# Nanobody variants against a GTP-binding protein

Target, a GTP-binding protein or one domain of it: MSNELDKIIKIDDIEGKVYELDNWKPEQGNQVKKYFNEKILELKRDYNKLVDDFKWNKIIFESEITFVPVIGKTYYLYKKENGKKFMSLIEPSSWSKSIKIKFIGSFMQDSRQKWNLIDTKT

Starting nanobody: EVQLVESGGGLVQPGGSLTLSCAASGFTVSRALNAWYRQAPGKKRELVAAIFPDGNTAVMDSVKGRFTISRDNAKNSVYLQMNSLRAEDTAVYYCARQDARDWGGFSWGQGTLVTVSS

Predicted structure:
């Protein structure tokens, strides 16, 4: 049903234009070249952010969430031994080392219900 | 309204056993992550054991091999079987469920005291 964002937007065309811009060496117009380089870098940064946000939100919405998230509150994503993922308020430090779950990251939901990564470190 | 009522605490000798019960209402225990926490005098509340919706359990190292968490879906109840009790297990035990309506993150029962003493 839903299309992956990577399948809709191909970044290769932008990389080709970056190469053309890098090889353009006008005797005048260095300010204009700098302007285009800055705008291309902004587009690449925004695209990467969008792809990363989508990947995380897909993972989280496919995980087991047995609660209604509170906007702005931190929740922790874990992976069970069987590969299934779940969200919980139980902090990574609460689990004994022998417990066979892996901490993936901490996340906070915004008002659009989009999950935003806070940190992947324990 | 979510309610959790713990029972089964009491005074027990070292090496003894107790079964704690947590009767739940306002939610279905099999659809939530449920946990037992305990708080000993002067210490922070600590996780003891958890049971996931799929029935898998996690038991913390301090009580592994001695405590077992379980649930009875027909009675909508969660249990903590405590065996080989030690003095350091003396604490107030709390049943907990993760609930978005509790700004502290868990719905808690009132607690049941377990005292392990000769």
């Amino acid at each position: 049903m839903s299309n992956e964002l990577d399948k809709i937007i191909k970044i290769d065309d932008i990389e080709g234009k970056v190469y053309e811009l890098d090889n353009w060496k006008p005797e005048q117009g260095n300010q204009v070249k700098k302007y285009f380089n800055e705008k291309i870098l902004e587009l690449k940064r925004d695209y990467n952010k969008l792809v990363d946000d989508f990947k995380w939100n897909k993972i989280i919405f496919e995980s087991e969430i047995t609660f209604v998230p509170v906007i702005g509150k931190t929740y922790y994503l874990y992976k069970k031994e069987n590969g299934k993922k779940f969200m919980s308020l139980i902090e990574p430090s609460s689990w004994s080392k022998s417990i066979k779950i892996k901490f993936i990251g901490s996340f906070m939901q915004d008002s659009r219900q989009k999950w935003n990564l806070i940190d992947t470190k324990t | 309204e979510v309610q959790l009522v713990e029972s089964g605490g009491g005074l027990v000798q070292p090496g003894g056993s107790l079964t704690l019960s947590c009767a739940a209402s306002g939610f279905t225990v099999s659809r939530a992550l449920n946990a037992w926490y305990r708080q000993a005098p002067g210490k922070k509340r600590e996780l003891v054991a958890a049971i996931f919706p799929d029935g898998n359990t996690a038991v913390m190292d301090s009580v592994k091999g001695r405590f077992t968490i379980s649930r009875d879906n027909a009675k909508n109840s969660v249990y903590l079987q405590m065996n080989s009790l030690r003095a350091e297990d003396t604490a107030v035990y709390y049943c907990a469920r993760q609930d978005a309506r509790d700004w502290g993150g868990f719905s808690w029962g009132q607690g049941t005291l377990v005292t392990v003493s000769s």

The target site combines strand residues, including Lys80, Phe86 and Ser88, with loops carrying Phe67, Leu89, Ile90 and Trp95. The nanobody meets it with its three binding loops (CDR1 to CDR3) and part of its framework.

All structures here are predicted, and each verdict on binding is computed from them rather than measured. Numbering is sequential along each chain, not by an antibody scheme. Every swap is in the nanobody, and each mutant is built on and compared with the running best, initially the starting design.

## 1. Serine at 98

What does p.Gln98Ser do in CDR3?

Predicted affinity is far lower. Gln98 rests against target Phe67, Ser88 and Leu89, whereas the mutant cannot be placed reliably. Serine may be too short to reach this patch.

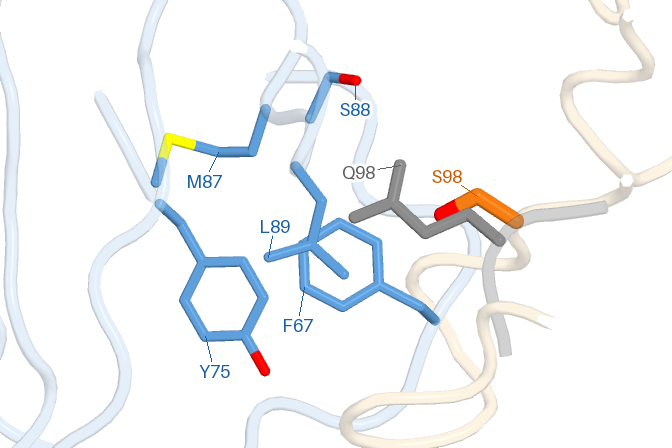
The p.Gln98Ser mutant is overlaid on the earlier pose, with the old side chain gray, the new one orange and target residues, including Phe67, Ser88 and Leu89, blue. Throughout, dashed lines are the polar contacts of just the one model drawn; only those that persist from model to model count as bonds in the text.

## 2. Valine at 98

How does p.Gln98Val compare?

It also gives far lower predicted affinity, with no dependable pose. Valine is branched and its side chain cannot hydrogen-bond, so the patch around target Ser88 may need a polar partner. Gln98 stays.

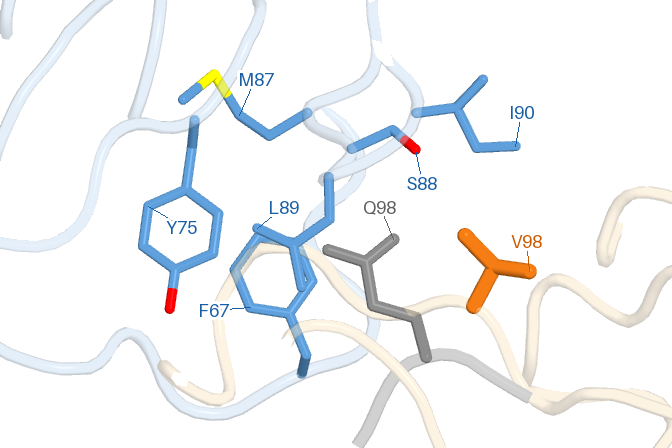
Here p.Gln98Val is laid onto the earlier pose beside target Phe67, Ser88 and Leu89.

## 3. Tyrosines at 52 and 100

What follows from p.Phe52Tyr in CDR2 with p.Ala100Tyr in CDR3?

The pair sharply lowers predicted affinity. Originally, Phe52 lies against target Lys80, Phe86 and Trp95, and Ala100 against target Val68; the mutant's placement is uncertain. Either the added hydroxyl at 52 or the bulk at 100 could be responsible.

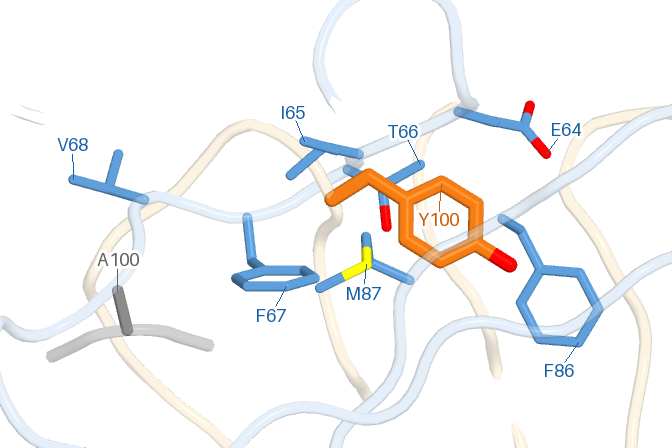
The p.Ala100Tyr swap is superimposed on the earlier pose near target Thr66, Phe67 and Val68.

## 4. Arginine at 58

How does CDR2 respond to p.Ala58Arg?

Predicted affinity is much lower. Ala58 nestles against target Trp95 and Ile99, and no convincing complex emerges with arginine. A long, charged side chain probably fits this hydrophobic spot poorly.

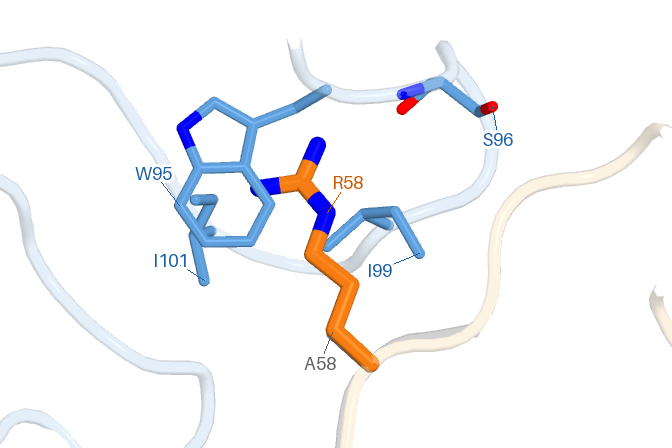
An overlay on the earlier pose shows p.Ala58Arg with target Trp95, Ser96, Ile99 and Ile101.

## 5. Tryptophan at 52, alanine at 105

What happens when p.Phe52Trp accompanies p.Gly105Ala?

Together they give far lower predicted affinity and no trustworthy pose. Tryptophan may crowd the space by target Phe86 and Trp95. Alternatively, alanine may distort CDR3, where Gly105 only grazes target Lys73 and Leu89. The starting design remains the running best.

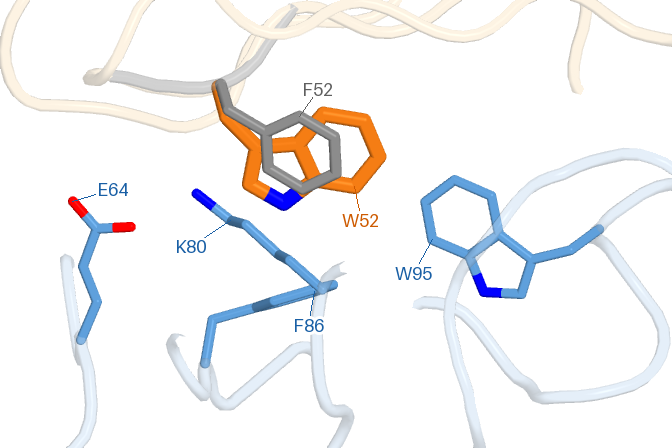
The p.Phe52Trp swap is set on the earlier pose among target Glu64, Lys80, Phe86 and Trp95.

## 6. Aspartate at 56

What is the effect of p.Asn56Asp in CDR2?

Predicted affinity is higher, and this mutant becomes the running best. Asn56 only brushes target Asn82, but Asp56 lies against target Lys80 and forms a salt bridge with it. A second negative charge near that lysine, alongside binder Asp54, plausibly explains the gain. Binder Phe52 also picks up contact with target Ile101, and binder Pro53 with target Thr66.

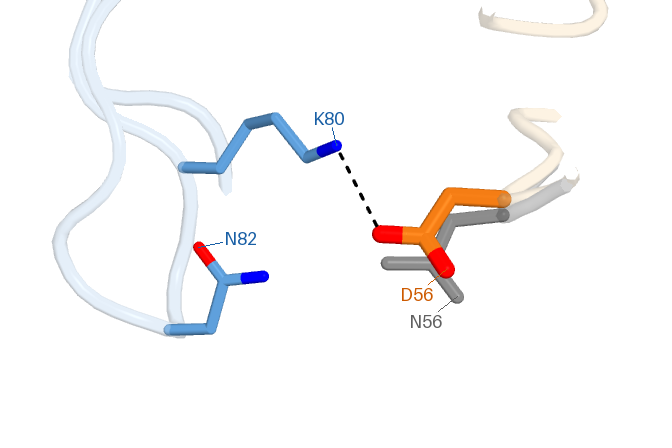
The p.Asn56Asp swap appears beside target Lys80 and Asn82.

## 7. Leucine at 100

How does p.Ala100Leu fare in CDR3?

It lowers predicted affinity, so Ala100 stays. Alanine touches target Val68, while leucine meets Phe67 instead, and binder Pro53 loses its contact with target Thr66. The larger side chain may nudge the nanobody out of position.

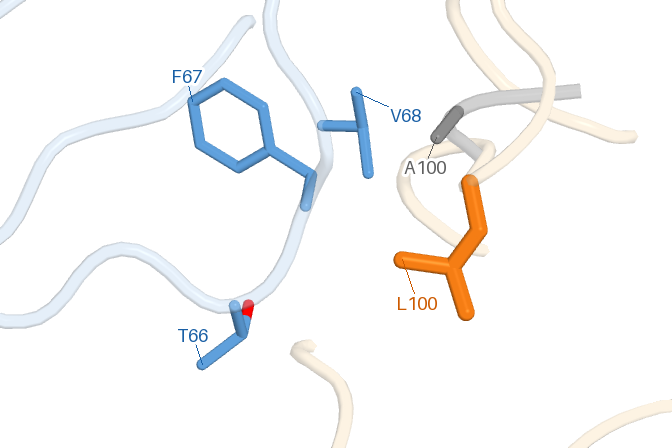
Target Thr66, Phe67 and Val68 are drawn around p.Ala100Leu.

## 8. Aspartate at 52, glutamine at 54

What do p.Phe52Asp and p.Asp54Gln do together in CDR2?

Predicted affinity ends up far lower, and the binding arrangement is unresolved. The swaps remove both a ring that contacts target Lys80, Phe86 and Ile101 and the carboxylate at 54 that pairs with Lys80. Either loss could matter.

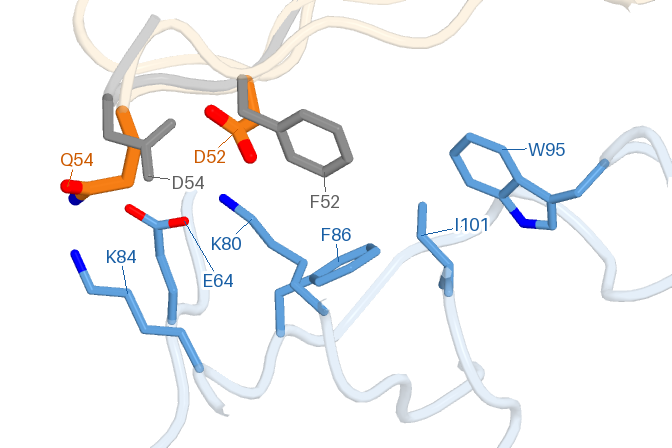
Both p.Phe52Asp and p.Asp54Gln are overlaid on the earlier pose near target Lys80, Phe86 and Ile101.

## 9. Aspartate at 98

What comes of p.Gln98Asp in CDR3?

Higher predicted affinity makes this the running best. In the Asp56 design, Gln98 hydrogen-bonds to target Ser88 and the backbone of Leu89. Asp98 keeps both bonds and still rests on Ser88, while giving up packing against Phe67 and Leu89. The contacts alone do not explain the gain, though a compact carboxylate may accept those bonds better than an amide, something neither serine nor valine would offer.

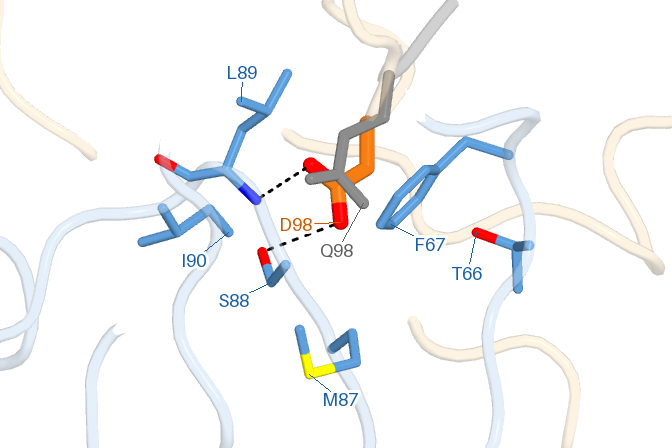
The p.Gln98Asp swap is shown with target Phe67, Ser88 and Leu89.

## 10. Serine at 52, leucine at 98

Where does combining p.Phe52Ser with p.Asp98Leu lead?

The result is far lower predicted affinity, without a reliable pose. Serine lacks the ring that meets target Phe86 and Ile101, and leucine's side chain cannot hydrogen-bond to target Ser88 or Leu89. Their effects cannot be separated here.

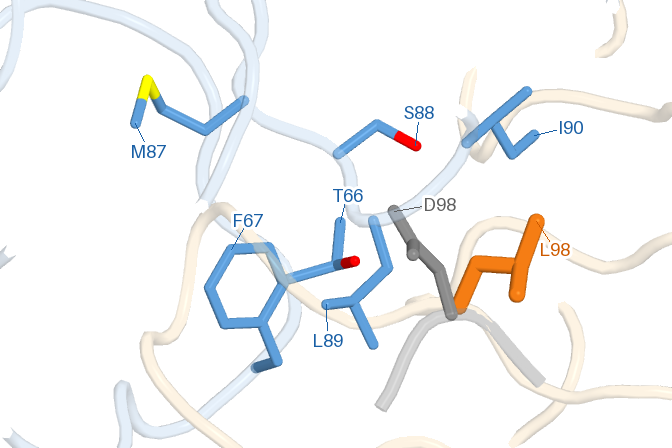
Laid onto the earlier pose, p.Asp98Leu appears near target Phe67, Ser88 and Leu89.

## 11. Tryptophan at 100

How does CDR3 respond to p.Ala100Trp?

Predicted affinity is much lower. In the running best, Ala100 now sits against target Val70 and Tyr75. The mutant has no credible placement, perhaps because the large indole ring finds no room there.

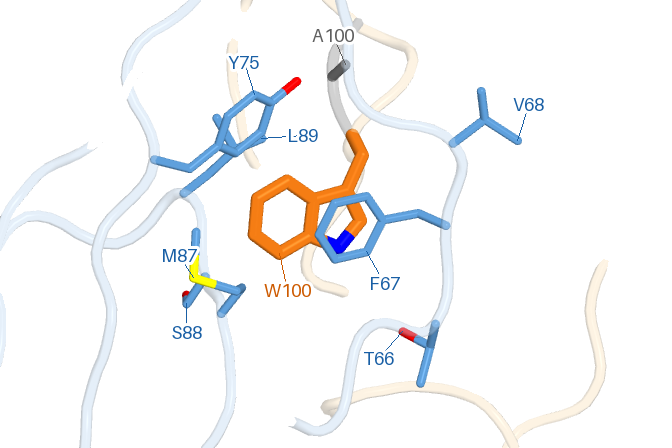
The p.Ala100Trp swap is drawn with target Phe67, Val68 and Tyr75.

## 12. Leucine at 100 alongside Asp98

What does p.Ala100Leu do now that the binder carries Asp98?

This time predicted affinity is far lower, a larger penalty than in mutant 7. Alanine's fit against target Val70 and Tyr75 gives way to an uncertain pose. Asp98 may seat the loop with less spare room, illustrating how a swap's cost can depend on its neighbors.

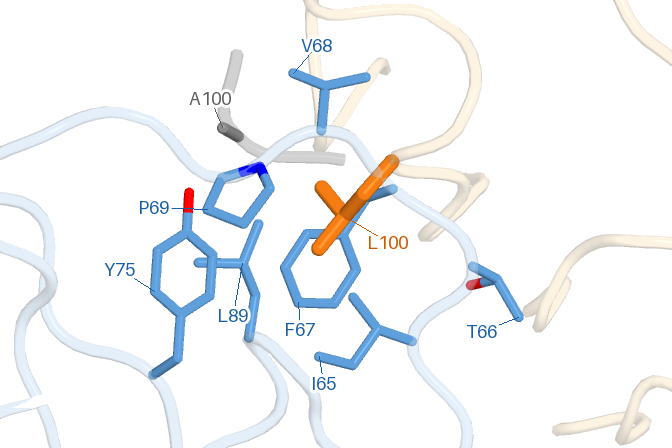
An overlay on the earlier pose places p.Ala100Leu near target Phe67, Val68 and Tyr75.

## 13. Glycine at 99, serine at 100

What happens with p.Asp99Gly and p.Ala100Ser in CDR3?

Predicted affinity is higher, and both swaps join the running best. Position 99 only skims target Phe67 and Leu89, before and after. Ser100 trades alanine's packing against target Val70 and Tyr75 for a glancing touch on Val68. These contacts do not account for the improvement. Added flexibility or the removal of a charge beside binder Asp98 might help, but neither swap is tested alone.

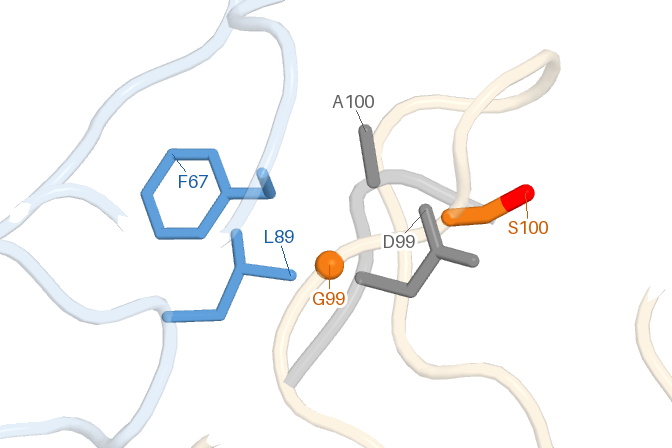
The earlier binder is laid onto the mutant's pose to show p.Asp99Gly and p.Ala100Ser near target Phe67 and Leu89.

## 14. Leucine at 32

What is the effect of p.Ala32Leu in CDR1?

The mutant has lower predicted affinity and is set aside. Leu32 presses on target Thr66, which alanine hardly reaches, and binder Leu33 gains contact with target Ile90. However, binder Arg97 loses its hydrogen bond to the Thr66 backbone, which may outweigh the extra packing.

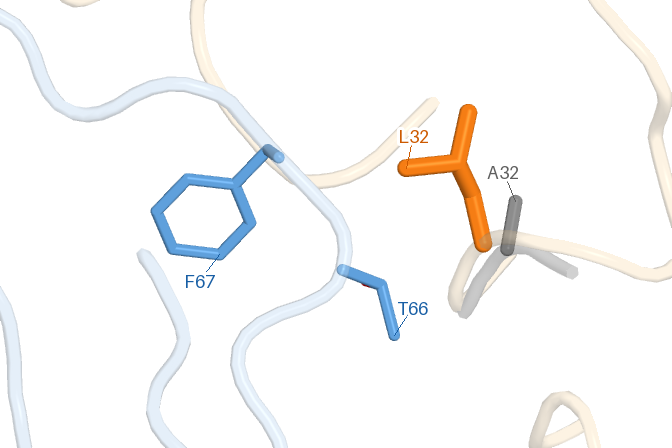
Target Thr66 and Phe67 are shown beside p.Ala32Leu.

## 15. Glutamate at 56

How does p.Asp56Glu fare in CDR2?

Predicted affinity is essentially unchanged, and Asp56 stays. Glutamate retains the salt bridge to target Lys80 without aspartate's packing against it. This suggests that charge matters more here than exact length.

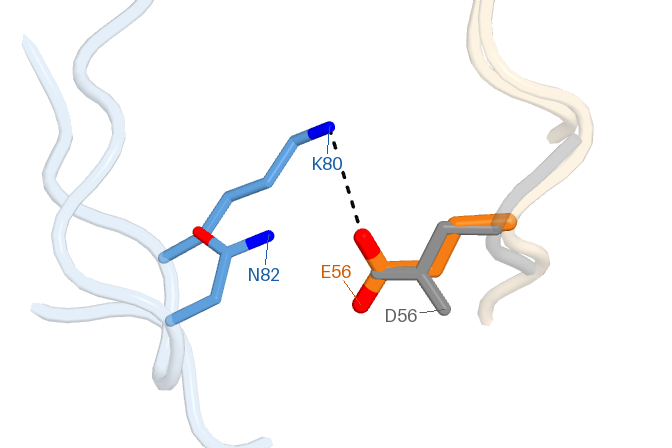
The p.Asp56Glu swap is drawn with target Lys80 and Asn82.

## 16. Tyrosine at 59, asparagine at 103

What follows from p.Val59Tyr in CDR2 with p.Trp103Asn in CDR3?

Predicted affinity is lower, so neither swap is kept. Val59 scarcely meets target Ile99, whereas Tyr59 makes a backbone hydrogen bond to target Ser96. Trp103 grazes target Val70, and Asn103 has no consistent partner. Meanwhile, binder Met60 loses its packing against target Trp95, Ser96 and Ile99, a plausible cost that cannot be assigned to either swap alone.

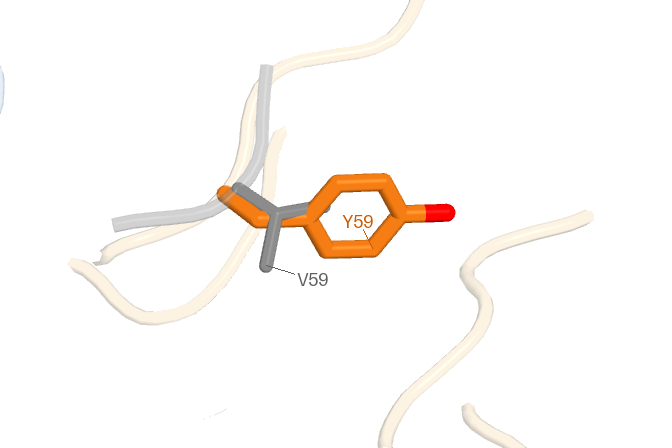
The p.Val59Tyr swap is shown with no target residue close enough to draw.

## What this target wants from a binder

The overall best is mutant 13, carrying p.Asn56Asp, p.Gln98Asp, p.Asp99Gly and p.Ala100Ser. Its predicted affinity is far higher than the starting design's, and its interface is modelled with confidence.

Final nanobody: EVQLVESGGGLVQPGGSLTLSCAASGFTVSRALNAWYRQAPGKKRELVAAIFPDGDTAVMDSVKGRFTISRDNAKNSVYLQMNSLRAEDTAVYYCARDGSRDWGGFSWGQGTLVTVSS

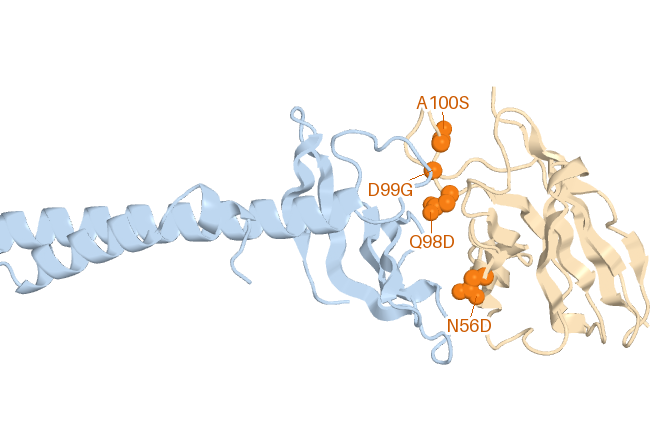
The final complex has the target in pale blue, the binder in pale orange and side chains that differ from the start as orange spheres.

The predictions favor a hydrophobic face, with binder Leu33 and Phe52 against target Phe86, binder Leu47, Ala50, Ala58 and Met60 around target Trp95, and binder Phe106 against target Leu89 and Ile90. Most of these positions are never varied, so their roles are inferred from contacts.

Around that face, they favor acidic side chains facing target Lys80: Asp54, plus aspartate or glutamate at 56. Aspartate is the best residue tried at 98, where it hydrogen-bonds to target Ser88 and the Leu89 backbone. Further hydrogen bonds link binder Asp61 to target Ser96 and Ser98, and binder Arg97 to the target's Thr66 backbone. Small residues suit 99 and 100, with glycine and serine favored as a pair.

The predictions argue against bulk at 100, arginine at 58, leucine at 32, and serine or valine at 98. Keeping Phe52 looks prudent, although every replacement for it comes with a second swap.